Student: What does the starting design look like, and how does it sit on its target, the bacterial ribonuclease VapC?

Target: MAIIADAGGVYGLLNRRDSAHAKLRAAVEQARDRIVIPAPVLGEIDYLLRARIGTQALLRFLSDVQIGAFNVEPLTTNDLERCSALMAKYSNLDLGLNNASVVAIAERLHSRRILTVDERDFRAVVPSSGKPFRLLPADDSPG

Starting nanobody: QVQLQESGGGLVQAGGSLRLSCAASGNTSGLLYTGWYRQAPGKEREFVAAILWDDDTKYADSVKGRFTISRDNAKNTVYLQMNSLKPEDTAVYYCASDFRAYWGQGTQVTVSS

Predicted starting complex, target first:
């Protein structure tokens, strides 16, 4: 199963000074599968990398996408319909398009694994499968 | 902290072969992917090859079919086997790991005609 990443997961993976960096690395290695980034999440990754590290970090990340270390997944019209439904259903969370797109892509790709450091929304959302997400690195156990 | 050390560079005639090594030391638990990059005099550093955490391999078009990247996890070492070398392969070769958070010092490869 692919690992669906939000911006915080990608940023922490790329920033060795981030407190979650080592756990994110270990979780990705243990999962042994590709990392998929919903296309809307790229805007937040752009902001985080440029604001907190610098433009060269963004350029390096884009090179990693080009070589295939990350897979960027575009949203279809059906994905956007699903995002709208999720945002309406979970309006009390103020669920945004970025997190809604992570959920929609995870459902479409039949993945329950989310790479994130922000657990609130992904703990609260019930995927269409009815089974809760496994949040990496928080839910990852050593060994 | 992870430290990377390249070795295996040198002078070789066109058509020859070299094997580069990238040995990792320090806290290597969870080390994700290792890539090889090269920089010729007066040029920008360019991607050569990478081996990912799921053992998938990626190559620049200019080296496909001639170079092979591999990994020995017991030795924490990544190799770049370079065959059919050309003068345009002359460069300093660097290994980098974990989305280029860690870099080696580089090893010179010189291919004479």

Tutor: Numbering runs sequentially along each chain. The binder's CDR1 lies against the target helix carrying Arg25, Val28 and Glu29, and CDR2 meets the loops around Arg32 and Ala69. CDR3 reaches target Leu13, Leu14, Phe70, Arg60 and Asp64. All structures and binding effects here come from computation rather than measurement.

Student: The first candidate is Gly30Glu + Tyr33Asn + Asp54Glu + Phe99Lys. What happens?

Tutor: Gly30 grazes the target, Tyr33 hydrogen-bonds to its Asp64, Asp54 rests on its Arg32, and Phe99 packs against its Leu13, Leu14 and Phe70. Predicted binding is much weaker, with no reliable pose. Lysine probably suits that greasy patch poorly, though four replacements share the blame.

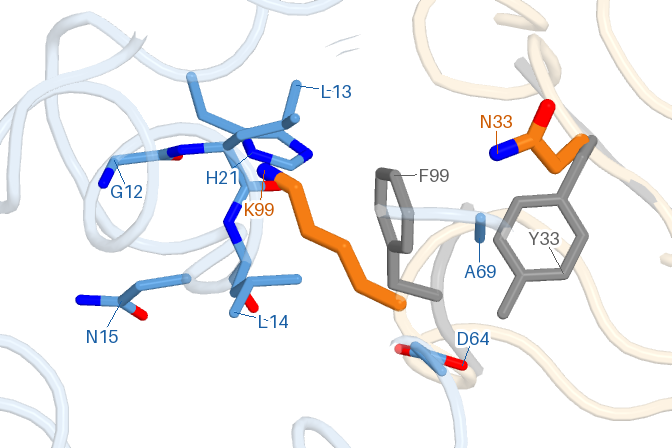
Phe99Lys and Tyr33Asn overlaid on the earlier pose, with old side chains gray, new ones orange, and target residues, including Leu13, Leu14 and Asp64, blue. Dashes in these pictures mark polar contacts in a single prediction; only those that persist from model to model count as bonds in the text.

Student: And Lys58Tyr + Arg100Glu?

Tutor: Lys58 lies on target Ile67 and Gly68; Arg100 hydrogen-bonds to target Arg60's backbone and forms a salt bridge with Asp64. This scores far below the incumbent and finds no dependable placement. Glutamate may be repelled by Asp64.

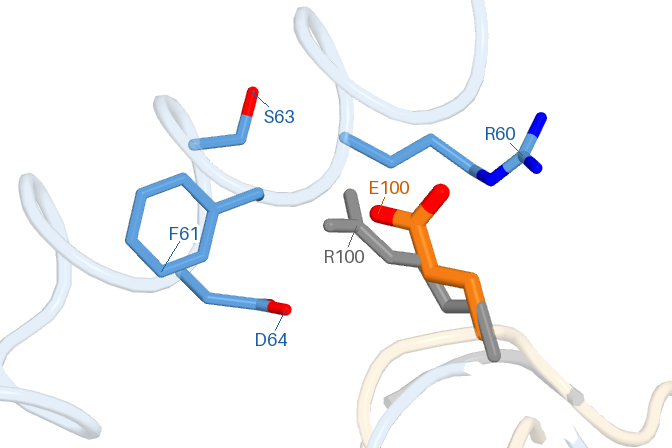
Arg100Glu overlaid on the earlier pose near target Arg60 and Asp64.

Student: What about Arg100Tyr alone?

Tutor: It replaces that same link to target Arg60 and Asp64. Predicted binding is reduced, and the pose is uncertain. A rigid ring may fit here less well than a flexible polar chain.

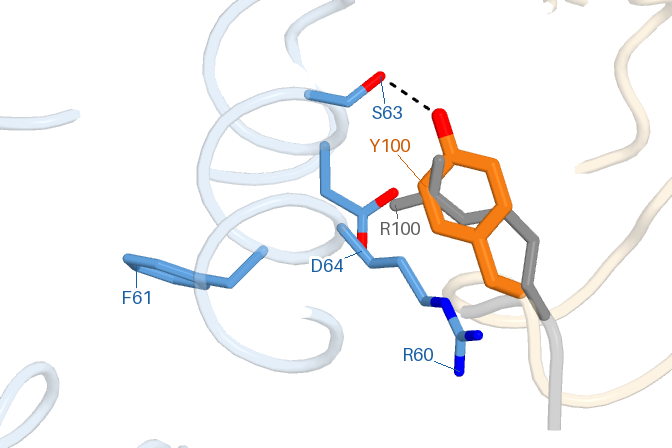
Arg100Tyr beside target Arg60 and Asp64.

Student: Gly30Leu + Phe99Ile?

Tutor: Gly30 skims target Arg25 and Glu29, while Phe99 covers the hydrophobic patch. The pair is predicted to diminish binding sharply, leaving no convincing pose. Greasiness alone may not substitute for the ring.

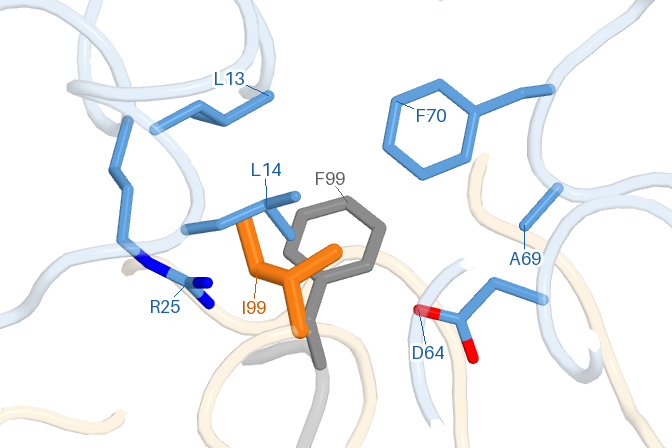
Phe99Ile near target Leu13, Leu14 and Phe70.

Student: How does Leu32Tyr + Arg100Gln + Ala101Gln + Tyr102His fare?

Tutor: Leu32 contacts target Leu13, Arg25, Val28 and Glu29, and Arg100 holds Arg60 and Asp64. Ala101 rests on target Arg16, which Tyr102 just brushes. Predicted binding is much stronger, making this the incumbent.

The pose shifts. Tyr32 packs against target Val28, Asp33, Ile35 and Ala69 and hydrogen-bonds to Asp33's backbone. Gln100 keeps the Arg60 backbone bond without the salt bridge, and Gln101 stays on Arg16. Tyrosine's mix of packing and hydrogen bonding plausibly helps, but no replacement is isolated.

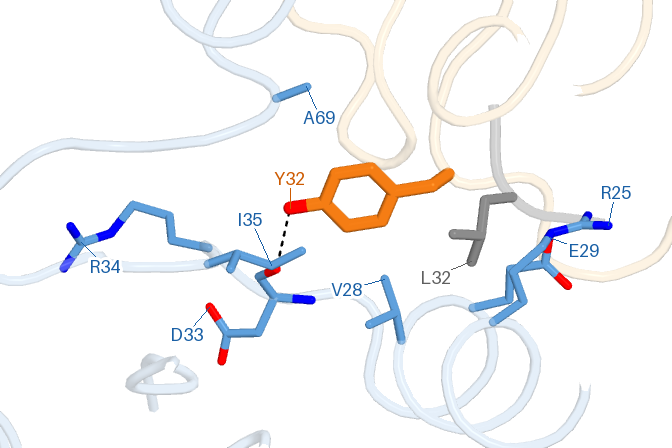
Leu32Tyr among target Val28, Asp33, Ile35 and Ala69.

Student: From there, Tyr33Leu + Ala50Pro?

Tutor: Tyr33 bonds to target Asp64 and now packs on it, Ile67 and Ala69; Ala50 hardly reaches Ile67. The candidate is predicted to bind worse. Leu33 only grazes Ala69, the pose moves, and Tyr32 loses its backbone bond. Lost tyrosine contacts could explain this, as could proline distorting the binder.

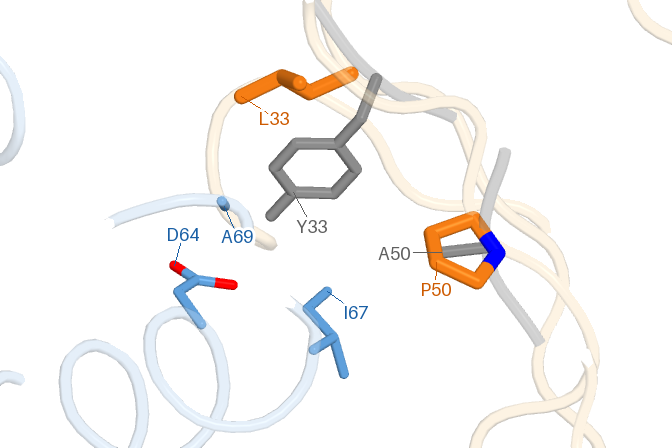
Tyr33Leu and Ala50Pro near target Asp64, Ile67 and Ala69.

Student: What does Tyr32Ser + Lys58Ile do?

Tutor: Tyr32 spans target Val28, Asp33, Ile35 and Ala69, and Lys58 leans on Ile67. Predicted binding is greatly reduced, with no trustworthy pose. Serine keeps a hydroxyl but probably lacks the reach and bulk.

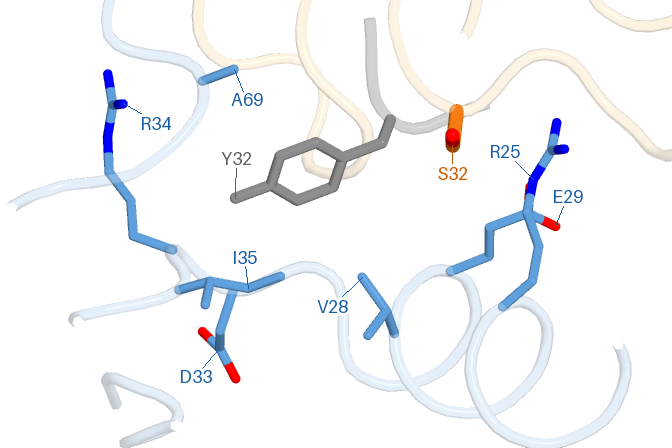
Tyr32Ser near target Val28, Asp33 and Ile35.

Student: Phe99Tyr adds just a hydroxyl. What follows?

Tutor: Phe99 now touches target Leu13, Leu14, Val28, Ile35, Ala69 and Phe70. The replacement scores far below the incumbent. Tyr99 loses Val28 and Ile35 and gains no hydrogen bond, suggesting a hydroxyl stranded in nonpolar surroundings.

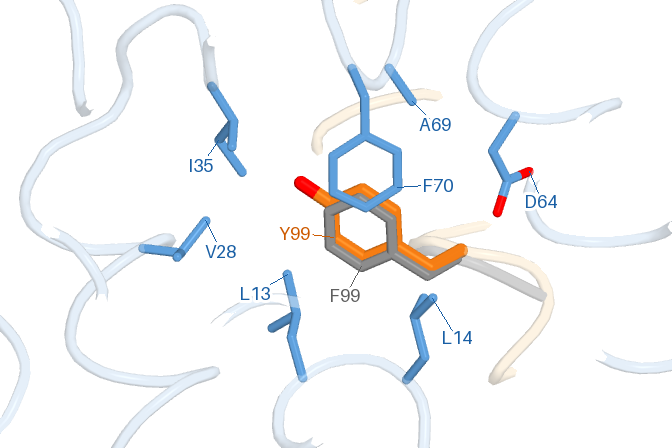
Phe99Tyr among target Leu13, Leu14, Val28, Ile35 and Phe70.

Student: And within Trp53Gln + Asp98Asn + Phe99Tyr + His102Asn?

Tutor: Besides Phe99's patch, this involves Trp53 on target Arg32 and Asp33, Asp98 close to the like-charged Glu29, and His102 skimming Arg25. Predicted binding is far weaker, and no clear pose emerges. Any relief of charge repulsion apparently cannot offset the other replacements.

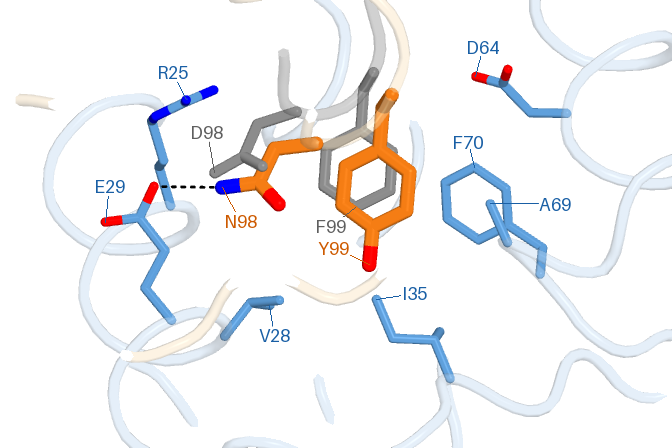
Phe99Tyr and Asp98Asn near target Val28, Glu29 and Phe70.

Student: Tyr32Phe + Thr34Met + Leu52Phe + Gln100Arg?

Tutor: Tyr32 and Gln100 bond to the backbones of target Asp33 and Arg60, respectively. Thr34 has no steady contact, and Leu52 brushes target Ile67 through Ala69. The candidate is predicted to bind much worse. Arg100 regains the Asp64 salt bridge and Phe52 packs on Gly68 and Ala69, but Phe32 retains only Val28. That hints that tyrosine's hydroxyl anchors the ring.

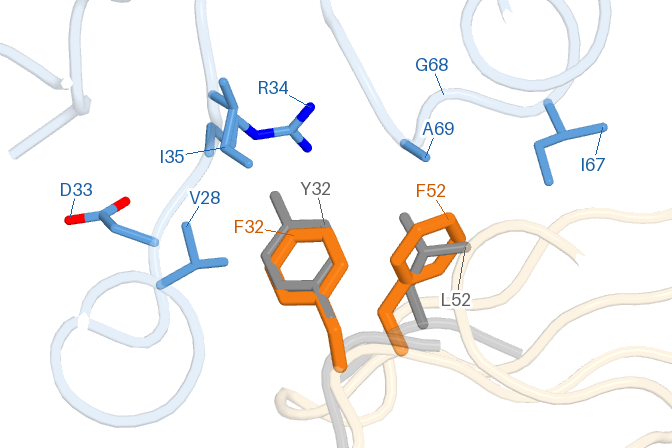
Tyr32Phe and Leu52Phe near target Val28, Asp33 and Ala69.

Student: What about Tyr32Glu + Tyr33Phe + Leu52Asp + Phe99Leu?

Tutor: The tyrosines bond to target Asp33 and Asp64, Leu52 skims the Gly68 loop, and Phe99 fills its patch. Together the replacements are predicted to diminish binding greatly, without a settled pose. Removing both hydroxyls and adding acids near hydrophobic surface are plausible causes.

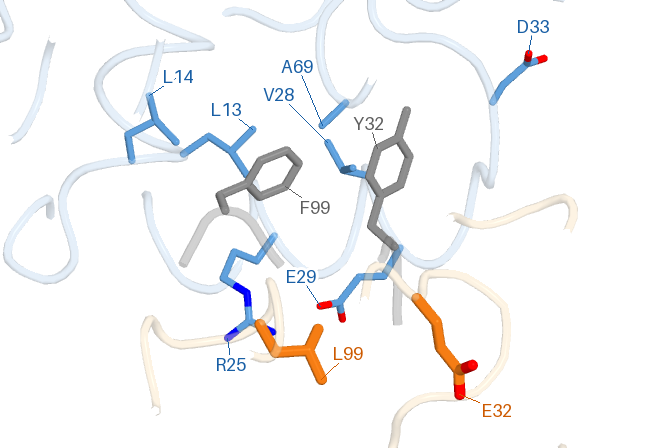
Phe99Leu and Tyr32Glu overlaid on the earlier pose near target Leu13, Val28 and Asp33.

Student: And Phe99Ile by itself?

Tutor: Phe99 stretches from target Leu13 to Phe70. Predicted binding is much weaker, and the placement is unreliable. Since tyrosine also loses, the site seems to want a broad, flat, wholly nonpolar ring.

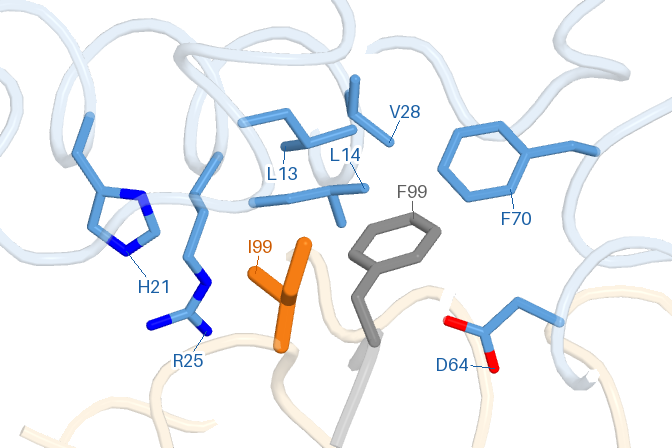
Phe99Ile overlaid on the earlier pose near target Leu13, Leu14 and Phe70.

Student: Gly30Leu + Trp53Leu + Phe99Leu + Gln100Ser?

Tutor: Gly30 brushes target Glu29 and Arg32, Trp53 covers Arg32 and Asp33, Phe99 occupies the patch, and Gln100 holds Arg60. This scores far below the incumbent, with no credible pose. Shrinking three contacting side chains probably sacrifices too much surface.

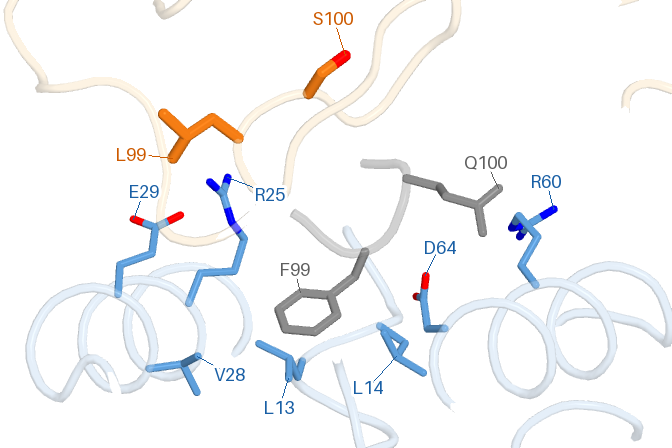
Phe99Leu and Gln100Ser overlaid on the earlier pose near target Leu13, Leu14 and Arg60.

Student: What does Leu52Ala do?

Tutor: Leu52 only lightly touches target Ile67, Gly68 and Ala69. Predicted binding is reduced. Ala52 makes no steady contact, and despite gains in CDR3, Tyr32 loses its packing on target Ala69 and Tyr33 on Asp64. Leucine may brace those rings.

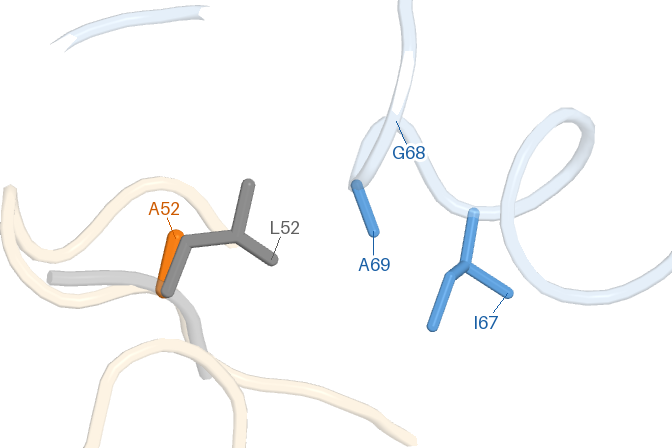
Leu52Ala beside target Ile67, Gly68 and Ala69.

Student: And Trp53Tyr + Asp56Ser?

Tutor: Trp53 rests on target Arg32 and Asp33; Asp56 has no steady partner. The pair is predicted to boost binding and joins the incumbent. Tyr53 keeps that packing, bonds through its backbone to Arg32, and hydrogen-bonds to Arg34's backbone. These bonds may explain the gain, though Ser56, still out of contact, could contribute indirectly.

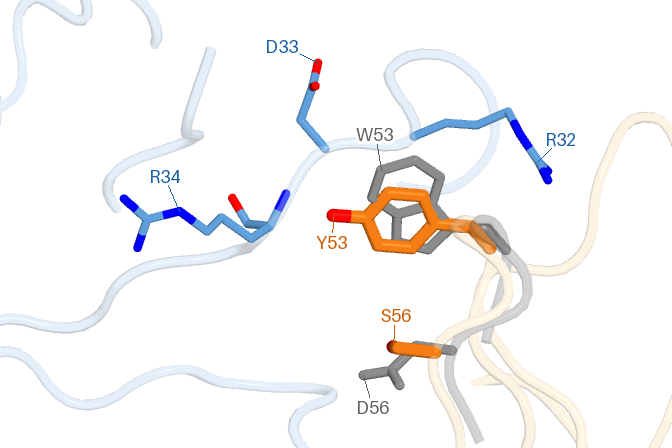
Trp53Tyr and Asp56Ser with target Arg32, Asp33 and Arg34.

Student: His102Ala?

Tutor: His102 just grazes target Arg25. Predicted binding is improved, so the incumbent takes Ala102. It makes no steady contact, but binder Asn27 now hydrogen-bonds to target Arg25, and Thr28 and Ser29 to Glu29. Binder Asp98 also escapes Glu29's like charge. The benefit looks indirect, perhaps from loops resettling.

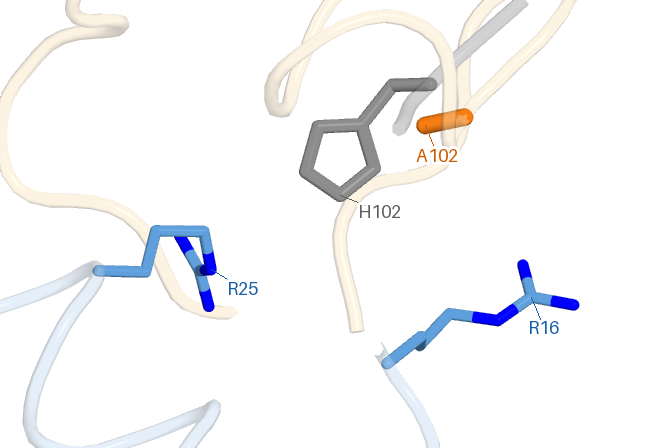
His102Ala near target Arg16 and Arg25.

Student: How about Gly30Thr + Tyr33Lys + Lys58Gly + Asp98Ser?

Tutor: Gly30 skims target Glu29, Tyr33 holds Asp64, Ile67 and Ala69, and Lys58 lies on Ile67. Asp98 now bonds to target His21 and packs on Arg25. Predicted binding is far weaker. Lys33 forms a salt bridge with Asp64 and Ser98 bonds to Glu29, but the pose shifts and binder residues 27 to 29 lose their bonds. Those losses and the missing ring probably outweigh the gains.

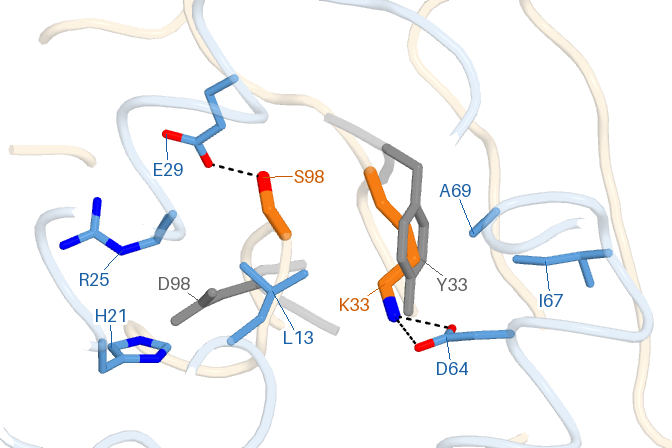
Tyr33Lys and Asp98Ser near target His21, Glu29 and Asp64.

Student: And Leu31Met + Tyr32Gly + Tyr33Gly + Ala50Trp?

Tutor: Leu31 and Ala50 brush target Glu29 and Ile67, respectively, while both tyrosines pack and hydrogen-bond. The candidate is predicted to bind much worse. Met31 reaches target Leu13, Arg25 and Val28, and Trp50 packs on Ile67, but the glycines make almost no contact. The new packing apparently cannot replace two anchored rings.

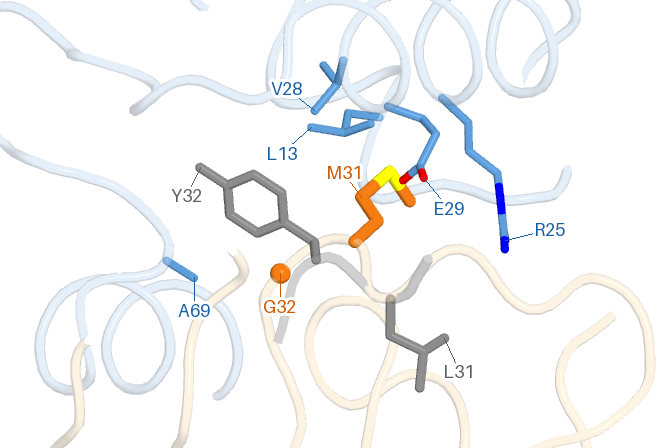
Tyr32Gly and Leu31Met near target Leu13, Arg25 and Val28, with the old binder overlaid on the new pose.

Student: Which design comes out best, and what does this target want?

Tutor: The best carries Leu32Tyr + Trp53Tyr + Asp56Ser + Arg100Gln + Ala101Gln + Tyr102Ala. It scores far above the start, with a confidently predicted interface.

Final nanobody: QVQLQESGGGLVQAGGSLRLSCAASGNTSGLYYTGWYRQAPGKEREFVAAILYDDSTKYADSVKGRFTISRDNAKNTVYLQMNSLKPEDTAVYYCASDFQQAWGQGTQVTVSS

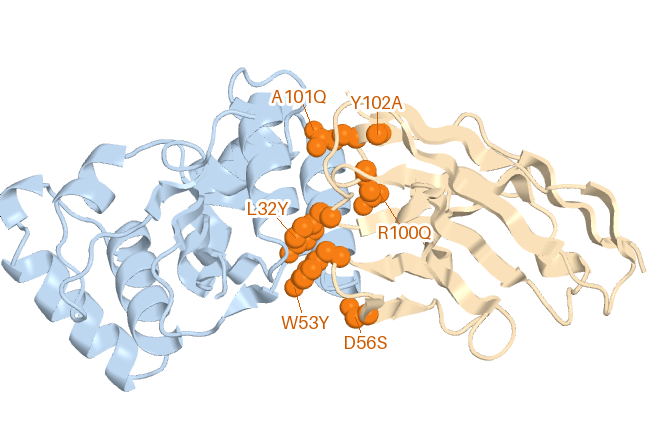
The final complex, with the target pale blue, the binder pale orange, and side chains differing from the start as orange spheres.

Tutor: The predictions most clearly favor phenylalanine at binder position 99, against target Leu13, Leu14 and Phe70. They also favor tyrosines that both pack and hydrogen-bond: Tyr32 to the backbone of target Asp33 and Ile35, Tyr33 to Asp64, and Tyr53 to the Arg32 to Arg34 loop. Glutamines suit binder positions 100 and 101, bonding around target Arg60 to Asp64 and Leu13 to Arg16, though these preferences rest on combined replacements. Single replacements support leucine at 52 and a small alanine at 102.

They disfavor polar or aliphatic substitutes for Phe99, a tyrosine at 100, and stripping rings or hydroxyls from Tyr32 and Tyr33, even when a salt bridge comes in exchange.